# Exploring a nanobody's interface with a DUF86 protein

The starting design was a 126-residue nanobody set against a mostly helical surface of a DUF86 domain-containing protein from Nitrososphaerota. All structures and binding changes here were predicted by computation, not observed in experiments.

Target sequence: MVNKDVDILFALYDIYDRNRDSILWFLEEFSANSYEEYKQKYHGVSKDRSHFIRVCGFFELSGTLIKRRLIHSDIYFDVFNPNPFWQKAKPIVDGMRHTRPYIYENFELLNEIKLKWSRKRTKNKK

Starting nanobody: QVQLVESGGGLVQPGGSLRLSCVASGFSFSSNFPILMGWFRQAPGKEREGLSRILVGGGGVTSYSDSVKGRFTISRDNAKNTVYLQMNSLKPEDTAVYYCARRRSSSLGAASADYWGQGTQVTVSS

A model of the two together, with the target as the first chain:
């Protein structure tokens, strides 16, 4: 394991932990299933909107680092799992893309890479 | 309620070995959230210093301070909700109270911890 990957992983952990309240909100309290519902429930400059942005932003950063090969997928996915977050975010992001077509594209890519990574691990466990 | 209970301290001769244990309760190492655990020590008249850290999920990524690298090994057993510190090649300078901590930040500073154990004394006879 390269020392650089370990340093980046711990830096990502520090960012993740600073946003722990947003992470918990996203997993336990967030309850919109469309962009229209999101806009209605979570007003523009609200704490809840900020929670959503912070979570999506963390995984967007992660996706960028993975895409640019700045951290290996194995070490990242041993610690972080984007799947349950993307499942909740996707309906909102789909709606956002009507006006901002590339928003959170690296978060989406990260989720796709994770799914492939998980299938490889399931195959190897066989 | 989070509790951390250290054990395994005692008196040992220079060059000897000890294994410290830290049993955690009030949270699970097997949670879906990344959890950072670590060991600190405080020698008489000195500030508490961070020795090692471990992300207890996944593959258990670790790092060490320069003062203990190569001599101490942090590990965990997630089924027992326990973190260990294997201390080899002990020196009189290692005499201190050793603390297990759950950490909010990967920094080795004491301010990075949100829960502490009561500590266990390690004495290396001079």
């Amino acid at each position: 394991m390269v020392n650089k990957d370990v340093d980046i992983l711990f830096a990502l952990y520090d960012i993740y932990d600073r946003n722990r309240d947003s992470i918990l909100w996203f997993l336990e309290e967030f309850s919109a299933n469309s962009y229209e519902e999101y806009k209605q429930k979570y007003h523009g400059v609200s704490k809840d909107r900020s929670h959503f942005i912070r979570v999506c932003g963390f995984f967007e950063l992660s996706g960028t680092l993975i895409k640019r090969r700045l951290i290996h997928s194995d070490i990242y996915f041993d610690v972080f799992n984007p799947n349950p977050f993307w499942q909740k975010a996707k309906p909102i992001v789909d709606g956002m893309r009507h006006t901002r077509p590339y928003i959170y594209e690296n978060f989406e890519l990260l989720n796709e890479i994770k799914l492939k990574w998980s299938r490889k691990r399931t195959k190897n466990k066989k | 309620q989070v509790q951390l209970v250290e054990s395994g301290g005692g008196l040992v001769q220079p060059g000897g070995s000890l294994r410290l244990s830290c049993v955690a309760s009030g949270f699970s190492f097997s949670s879906n959230f990344p959890i950072l655990m670590g060991w600190f020590r405080q020698a008489p008249g000195k500030e508490r210093e961070g020795l090692s850290r471990i992300l207890v999920g996944g593959g258990g990524v670790t790092s060490y301070s320069d003062s203990v690298k190569g001599r101490f090994t942090i590990s965990r057993d997630n089924a027992k909700n326990t973190v260990y510190l294997q201390m080899n090649s002990l020196k009189p300078e290692d005499t201190a109270v050793y603390y297990c901590a759950r950490r909010r930040s990967s920094s080795l500073g004491a301010a990075s911890a949100d829960y502490w154990g009561q500590g266990t004394q390690v004495t290396v006879s001079s």

Numbering runs sequentially along each chain, without an antibody scheme.

In the binder's CDR1, F33 lay against target Y16, I23, L24 and L27. Binder P34 nestled among target Y13, Y16, V79 and F80, with a backbone hydrogen bond to R20, while binder L36 covered target F10 and Y13. From CDR2, R53, L55 and V61 gathered around target F10. CDR3 supplied hydrogen bonds, from R103 to target Y13 and from S106 to target D14.

## Trial 1: S105D

With S105D, the binder was predicted to hold the target less tightly. The CDR3 serine had only grazed target Y13, D14 and D17, and the variant could not be placed reliably. Repulsion between the new aspartate and those two target aspartates is a plausible cause.

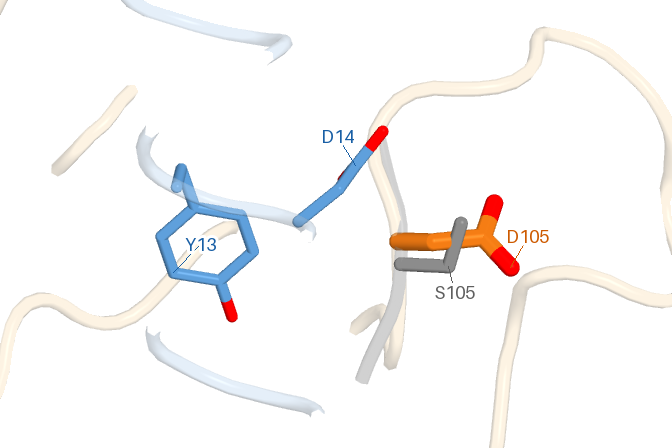
S105D beside target Y13 and D14, with the old side chain gray, the new one orange and target residues blue. Each close-up shows one of several predicted models, with close polar atoms joined by dashes; only those that persist from model to model count as bonds in the text.

## Trial 2: G58N+S106Y

Introducing G58N+S106Y decreased the predicted affinity. Binder G58 in CDR2 had skimmed target D78, whereas S106 had touched target F10 and hydrogen-bonded to D14. No dependable structure emerged. Tyrosine may have been too large to preserve the serine's bonds, though neither replacement was tested alone.

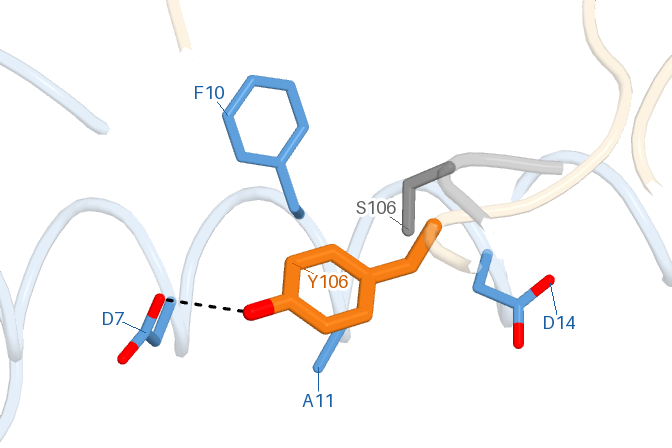
S106Y with target D7, F10, A11 and D14.

## Trial 3: S105N+S106R

Here S105N+S106R lowered computed binding. Both serines had sat near target D14, and the variant's placement was uncertain. Arginine might seem a natural partner for that aspartate, but its long side chain could struggle to reproduce the short-range bonds of binder S106.

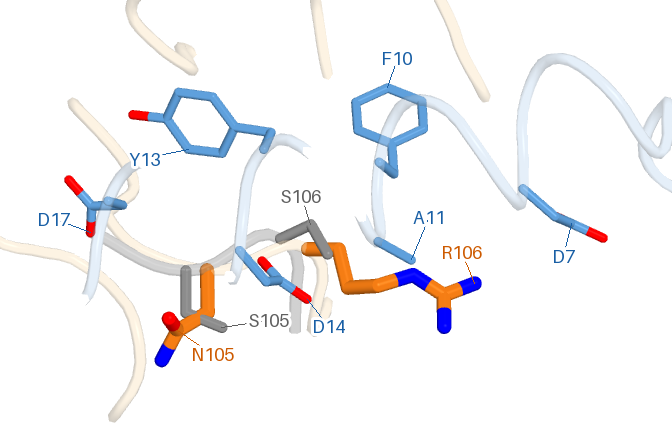
S105N+S106R with target D7, F10, A11, Y13, D14 and D17.

## Trial 4: P34N+L36F

Given P34N+L36F, the variant was expected to bind far more weakly than the best design so far, still the starting nanobody. Both CDR1 residues had rested against target aromatic rings, including Y13. Making one polar and the other bulkier may have spoiled that fit, but there was no trustworthy structure to check.

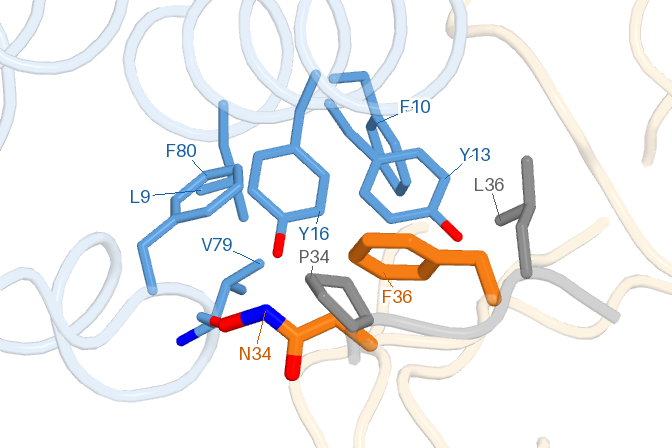
P34N+L36F among target L9, F10, Y13, Y16, V79 and F80.

## Trial 5: G59L

When introduced into this binder, G59L had essentially no effect on predicted binding. The CDR2 glycine had scarcely reached target D78, while leucine leaned against it and made a backbone hydrogen bond. A charged carboxylate probably offered little reward for added hydrocarbon, and the replacement was not kept.

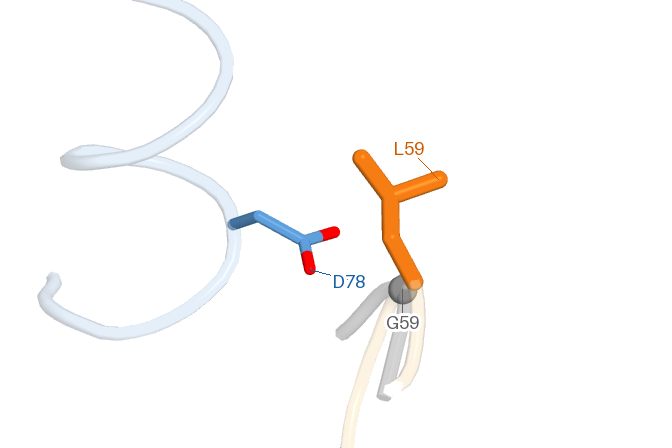
G59L beside target D78.

## Trial 6: P34Q

With P34Q, the modelled binder held the target about as tightly. Glutamine retained contact with target Y13, Y16 and V79, and added hydrogen bonds involving Y16 and the V79 backbone, but lost F80. Elsewhere, binder V61 lost target V6 and I75, and binder R103 lost its bond to target Y13. Gains and losses may have cancelled, and proline stayed.

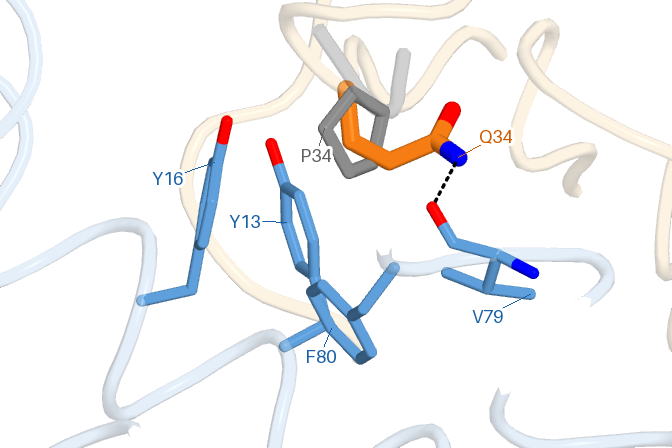
P34Q among target Y13, Y16, V79 and F80.

## Trial 7: F33A+P34D

Introducing F33A+P34D left the predicted affinity roughly unchanged. Alanine gave up the ring's contacts with target Y16, I23, L24 and L27. Aspartate traded the proline's contacts for a salt bridge to target R20 and a backbone hydrogen bond to Y13. The charge pair may have offset the lost nonpolar contact. Neither replacement was kept.

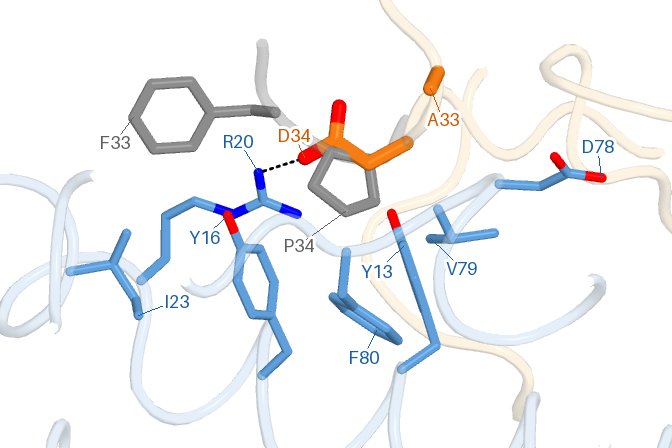
F33A+P34D with target Y13, Y16, R20, I23, D78, V79 and F80.

## Trial 8: R53F

Here R53F lowered predicted binding. The CDR2 arginine had lain against target F10, and the variant gave no reliable arrangement. Arginine can rest its flexible chain and flat tip on an aromatic ring, a fit that the stiffer phenylalanine perhaps could not copy.

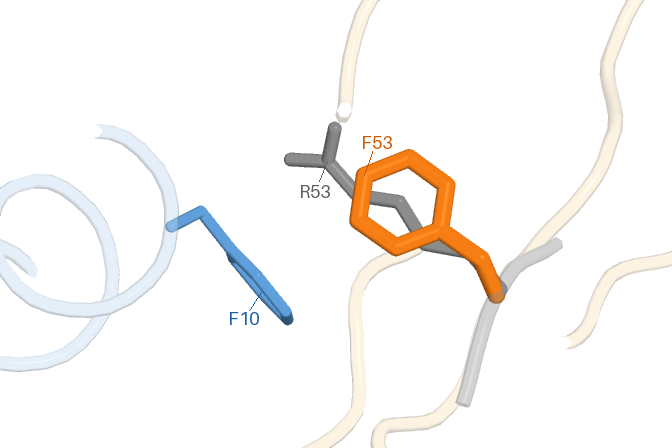
R53F beside target F10.

## Trial 9: L36F+S105H

Given L36F+S105H, binding was expected to fall short of the best design so far. Binder L36 had covered target F10 and Y13, while S105 was peripheral. The new contacts could not be established. This second setback involving L36F suggested limited room for a ring, though each time another replacement came with it.

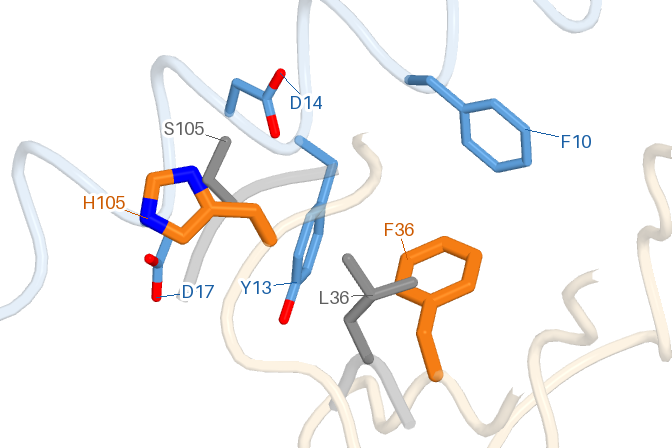
L36F+S105H with target F10, Y13, D14 and D17.

## Trial 10: V61L+S106T

In this binder, V61L+S106T impaired modelled binding. Binder V61 had fitted among target M1, V6, L9, F10 and I75, and S106 had bonded to target D14. Each replacement added just one carbon. Either site may have been too snug for it, but the variant's geometry remained unclear.

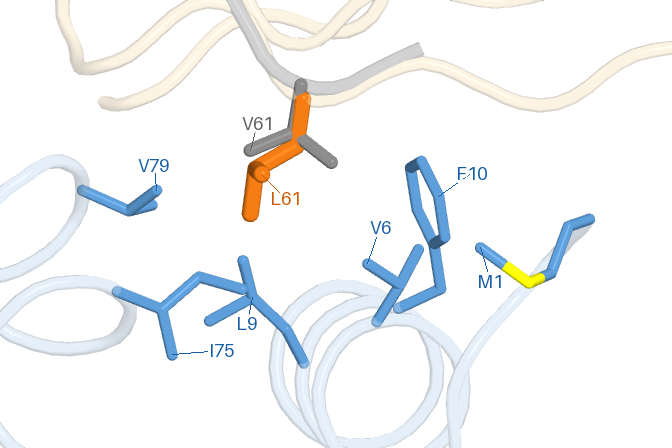
V61L among target M1, V6, L9, F10, I75 and V79.

## Trial 11: V61L+R104M

With V61L+R104M, the binder was predicted to bind less tightly, again without a dependable structure. Leucine may have crowded the valine's nonpolar site. Alternatively, methionine removed a positive CDR3 charge near target D17, which could have mattered even though binder R104 had made only light contact.

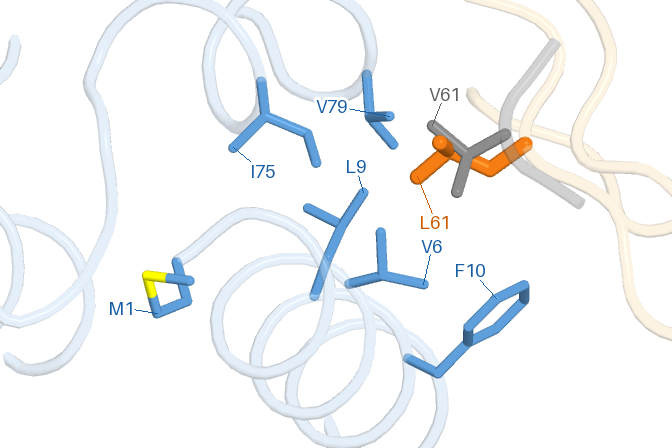
V61L with target M1, V6, L9, F10, I75 and V79.

## Trial 12: F33W+S105R

Introducing F33W+S105R increased the predicted affinity, making this the best design so far. Tryptophan kept contact with target Y16, I23 and L24 and exchanged L27 for R20. Arginine only brushed target Y13 and D14. The broader ring, a positive charge near an acidic surface, or both could have helped. Both replacements were carried forward.

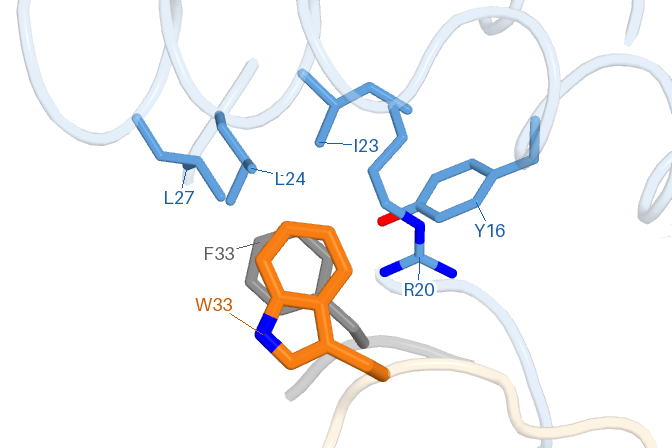
F33W with target Y16, R20, I23, L24 and L27.

## Trial 13: L55I

Here L55I kept computed binding about steady. The CDR2 side chain still met target F10 and Y13 but swapped L9 for V79. Binder P34 and L36 gained backbone hydrogen bonds to target Y13, while binder R103 lost its own. Either aliphatic shape seemed acceptable, and leucine was retained.

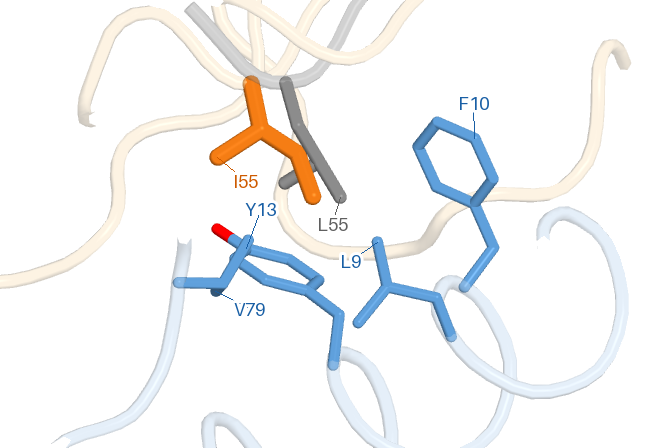
L55I among target L9, F10, Y13 and V79.

## Trial 14: W33Y+G57Q

Given W33Y+G57Q, the variant was expected to surpass the best design so far in binding by a wide margin. Tyrosine lay against target Y16, D17 and R20 and hydrogen-bonded to D17, giving up the tryptophan's contacts with I23 and L24. In CDR2, glutamine reached target V79, where glycine had had no steady partner.

A hydroxyl-bearing ring plausibly suited this partly charged patch, but the glutamine may have contributed too. The gain came despite binder R102 now lying near the similarly charged target R20. Both replacements were kept.

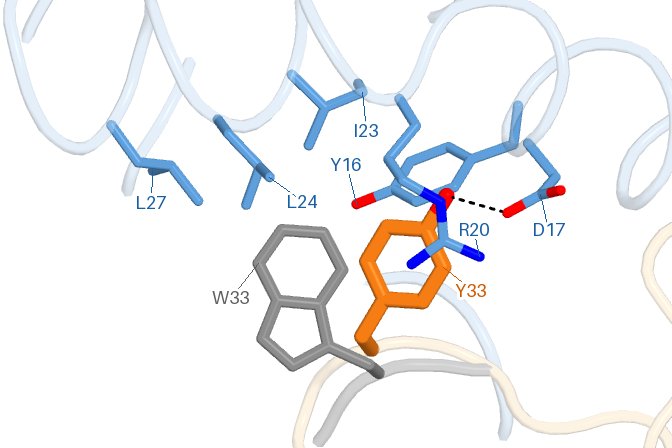
W33Y with target Y16, D17, R20, I23, L24 and L27.

## Trial 15: Y33I+L36A

When introduced into this binder, Y33I+L36A severely impaired predicted binding. Isoleucine lost the hydrogen bond to target D17 and only skimmed Y16, R20 and L24. Alanine kept target Y13, with a backbone hydrogen bond, but lost F10. Binder R102 and R104 no longer sat close to target R20, yet any relief from repulsion apparently could not repay the lost contacts.

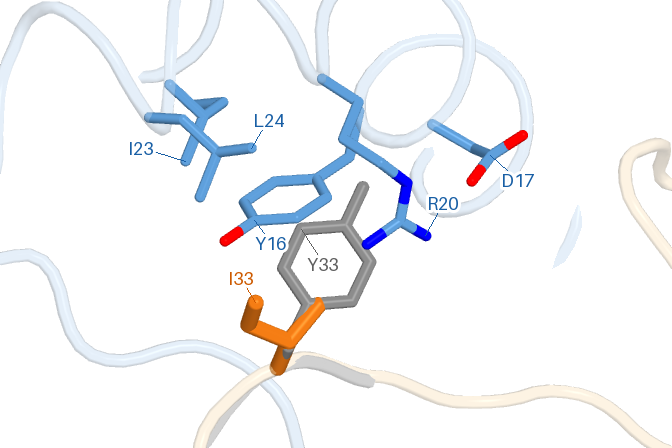
Y33I with target Y16, D17, R20, I23 and L24.

## Trial 16: R103M

With R103M, the binder was predicted to bind more tightly, and it became the best design so far. Both residues made the same backbone hydrogen bond to target Y13, so the contacts did not explain the gain. Removing one positive charge from a run of CDR3 arginines may have eased repulsion.

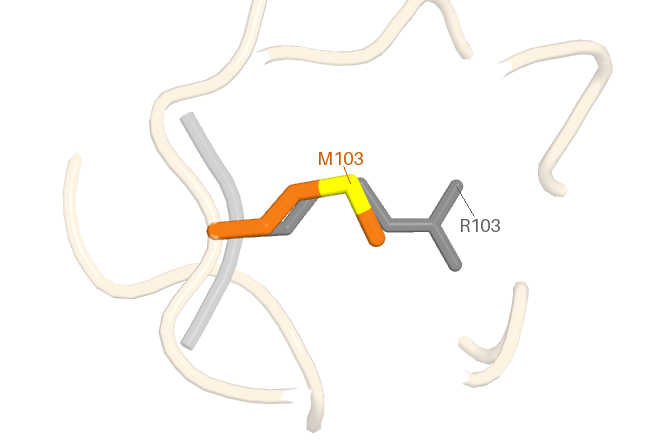
R103M, with no target residue close enough to be drawn.

## Trial 17: S106W

Introducing S106W sharply decreased the predicted affinity, and the variant could not be positioned with confidence. This trial isolated binder position 106, where serine had touched target F10 and bonded to D14 through both backbone and side chain. The bulky indole probably could not fit there, and it lacked serine's hydroxyl.

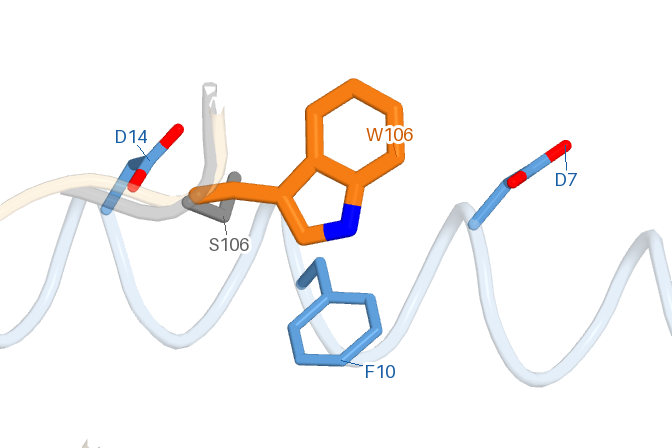
S106W with target D7, F10 and D14.

## Trial 18: Y33M+G58H

Here Y33M+G58H greatly lowered modelled binding. Methionine preserved contact with target Y16, R20 and I23 and added L24, but lost D17 and its hydrogen bond. Histidine settled against target D78, which glycine had only grazed, and bonded to target R121. Losing the tyrosine's bond is a plausible cause, although a cost from replacing the flexible glycine could not be excluded.

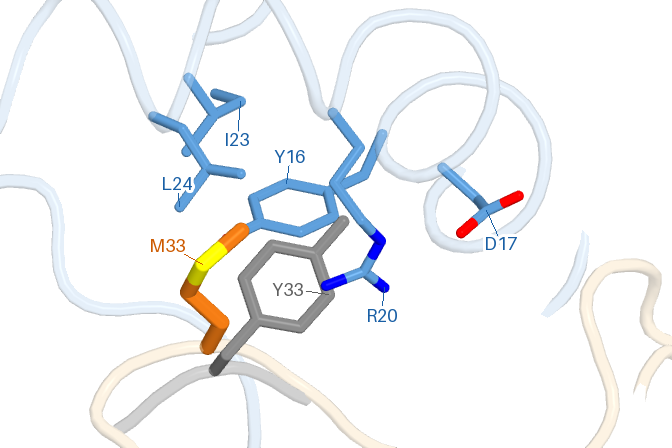
Y33M with target Y16, D17, R20, I23 and L24.

## The resulting design: F33Y+G57Q+R103M+S105R

The best design overall came from trial 16. It was predicted to bind far better than the starting nanobody, with a confidently modelled interface.

Final nanobody: QVQLVESGGGLVQPGGSLRLSCVASGFSFSSNYPILMGWFRQAPGKEREGLSRILVQGGGVTSYSDSVKGRFTISRDNAKNTVYLQMNSLKPEDTAVYYCARMRRSSLGAASADYWGQGTQVTVSS

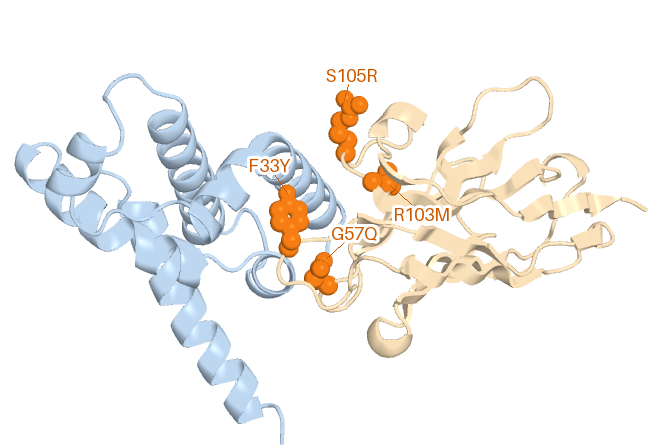
The whole final complex, with the target pale blue, the binder pale orange and side chains that differ from the start as orange spheres.

## What this target wants from a binder

The predictions favored close, moderately sized cover for the target's nonpolar surface around L9, F10, Y13 and V79. Binder P34, L36, L55 and V61 provided it, joined by R53 against target F10 and Q57 against target V79. Glutamine at binder position 34 and isoleucine at 55 were tolerated without benefit.

For the target's acidic residues, the predictions favored well-placed polar partners: a small serine at binder position 106 for target D14, and tyrosine at 33 for target D17, with its ring against target Y16, R20 and I23. Tyrosine's advantage was never separated from that of binder Q57. In the final CDR3, R104 formed a salt bridge with target D17 despite lying near target R20. Methionine was preferred to arginine at binder position 103, while arginine at 105 arrived as half of a favorable pair.

On the binder, the predictions argued most directly against tryptophan at 106, aspartate at 105 and phenylalanine at 53. Paired replacements also cautioned, less conclusively, against other departures from S106, resizing L36, enlarging V61 or exchanging Y33 for a nonaromatic side chain.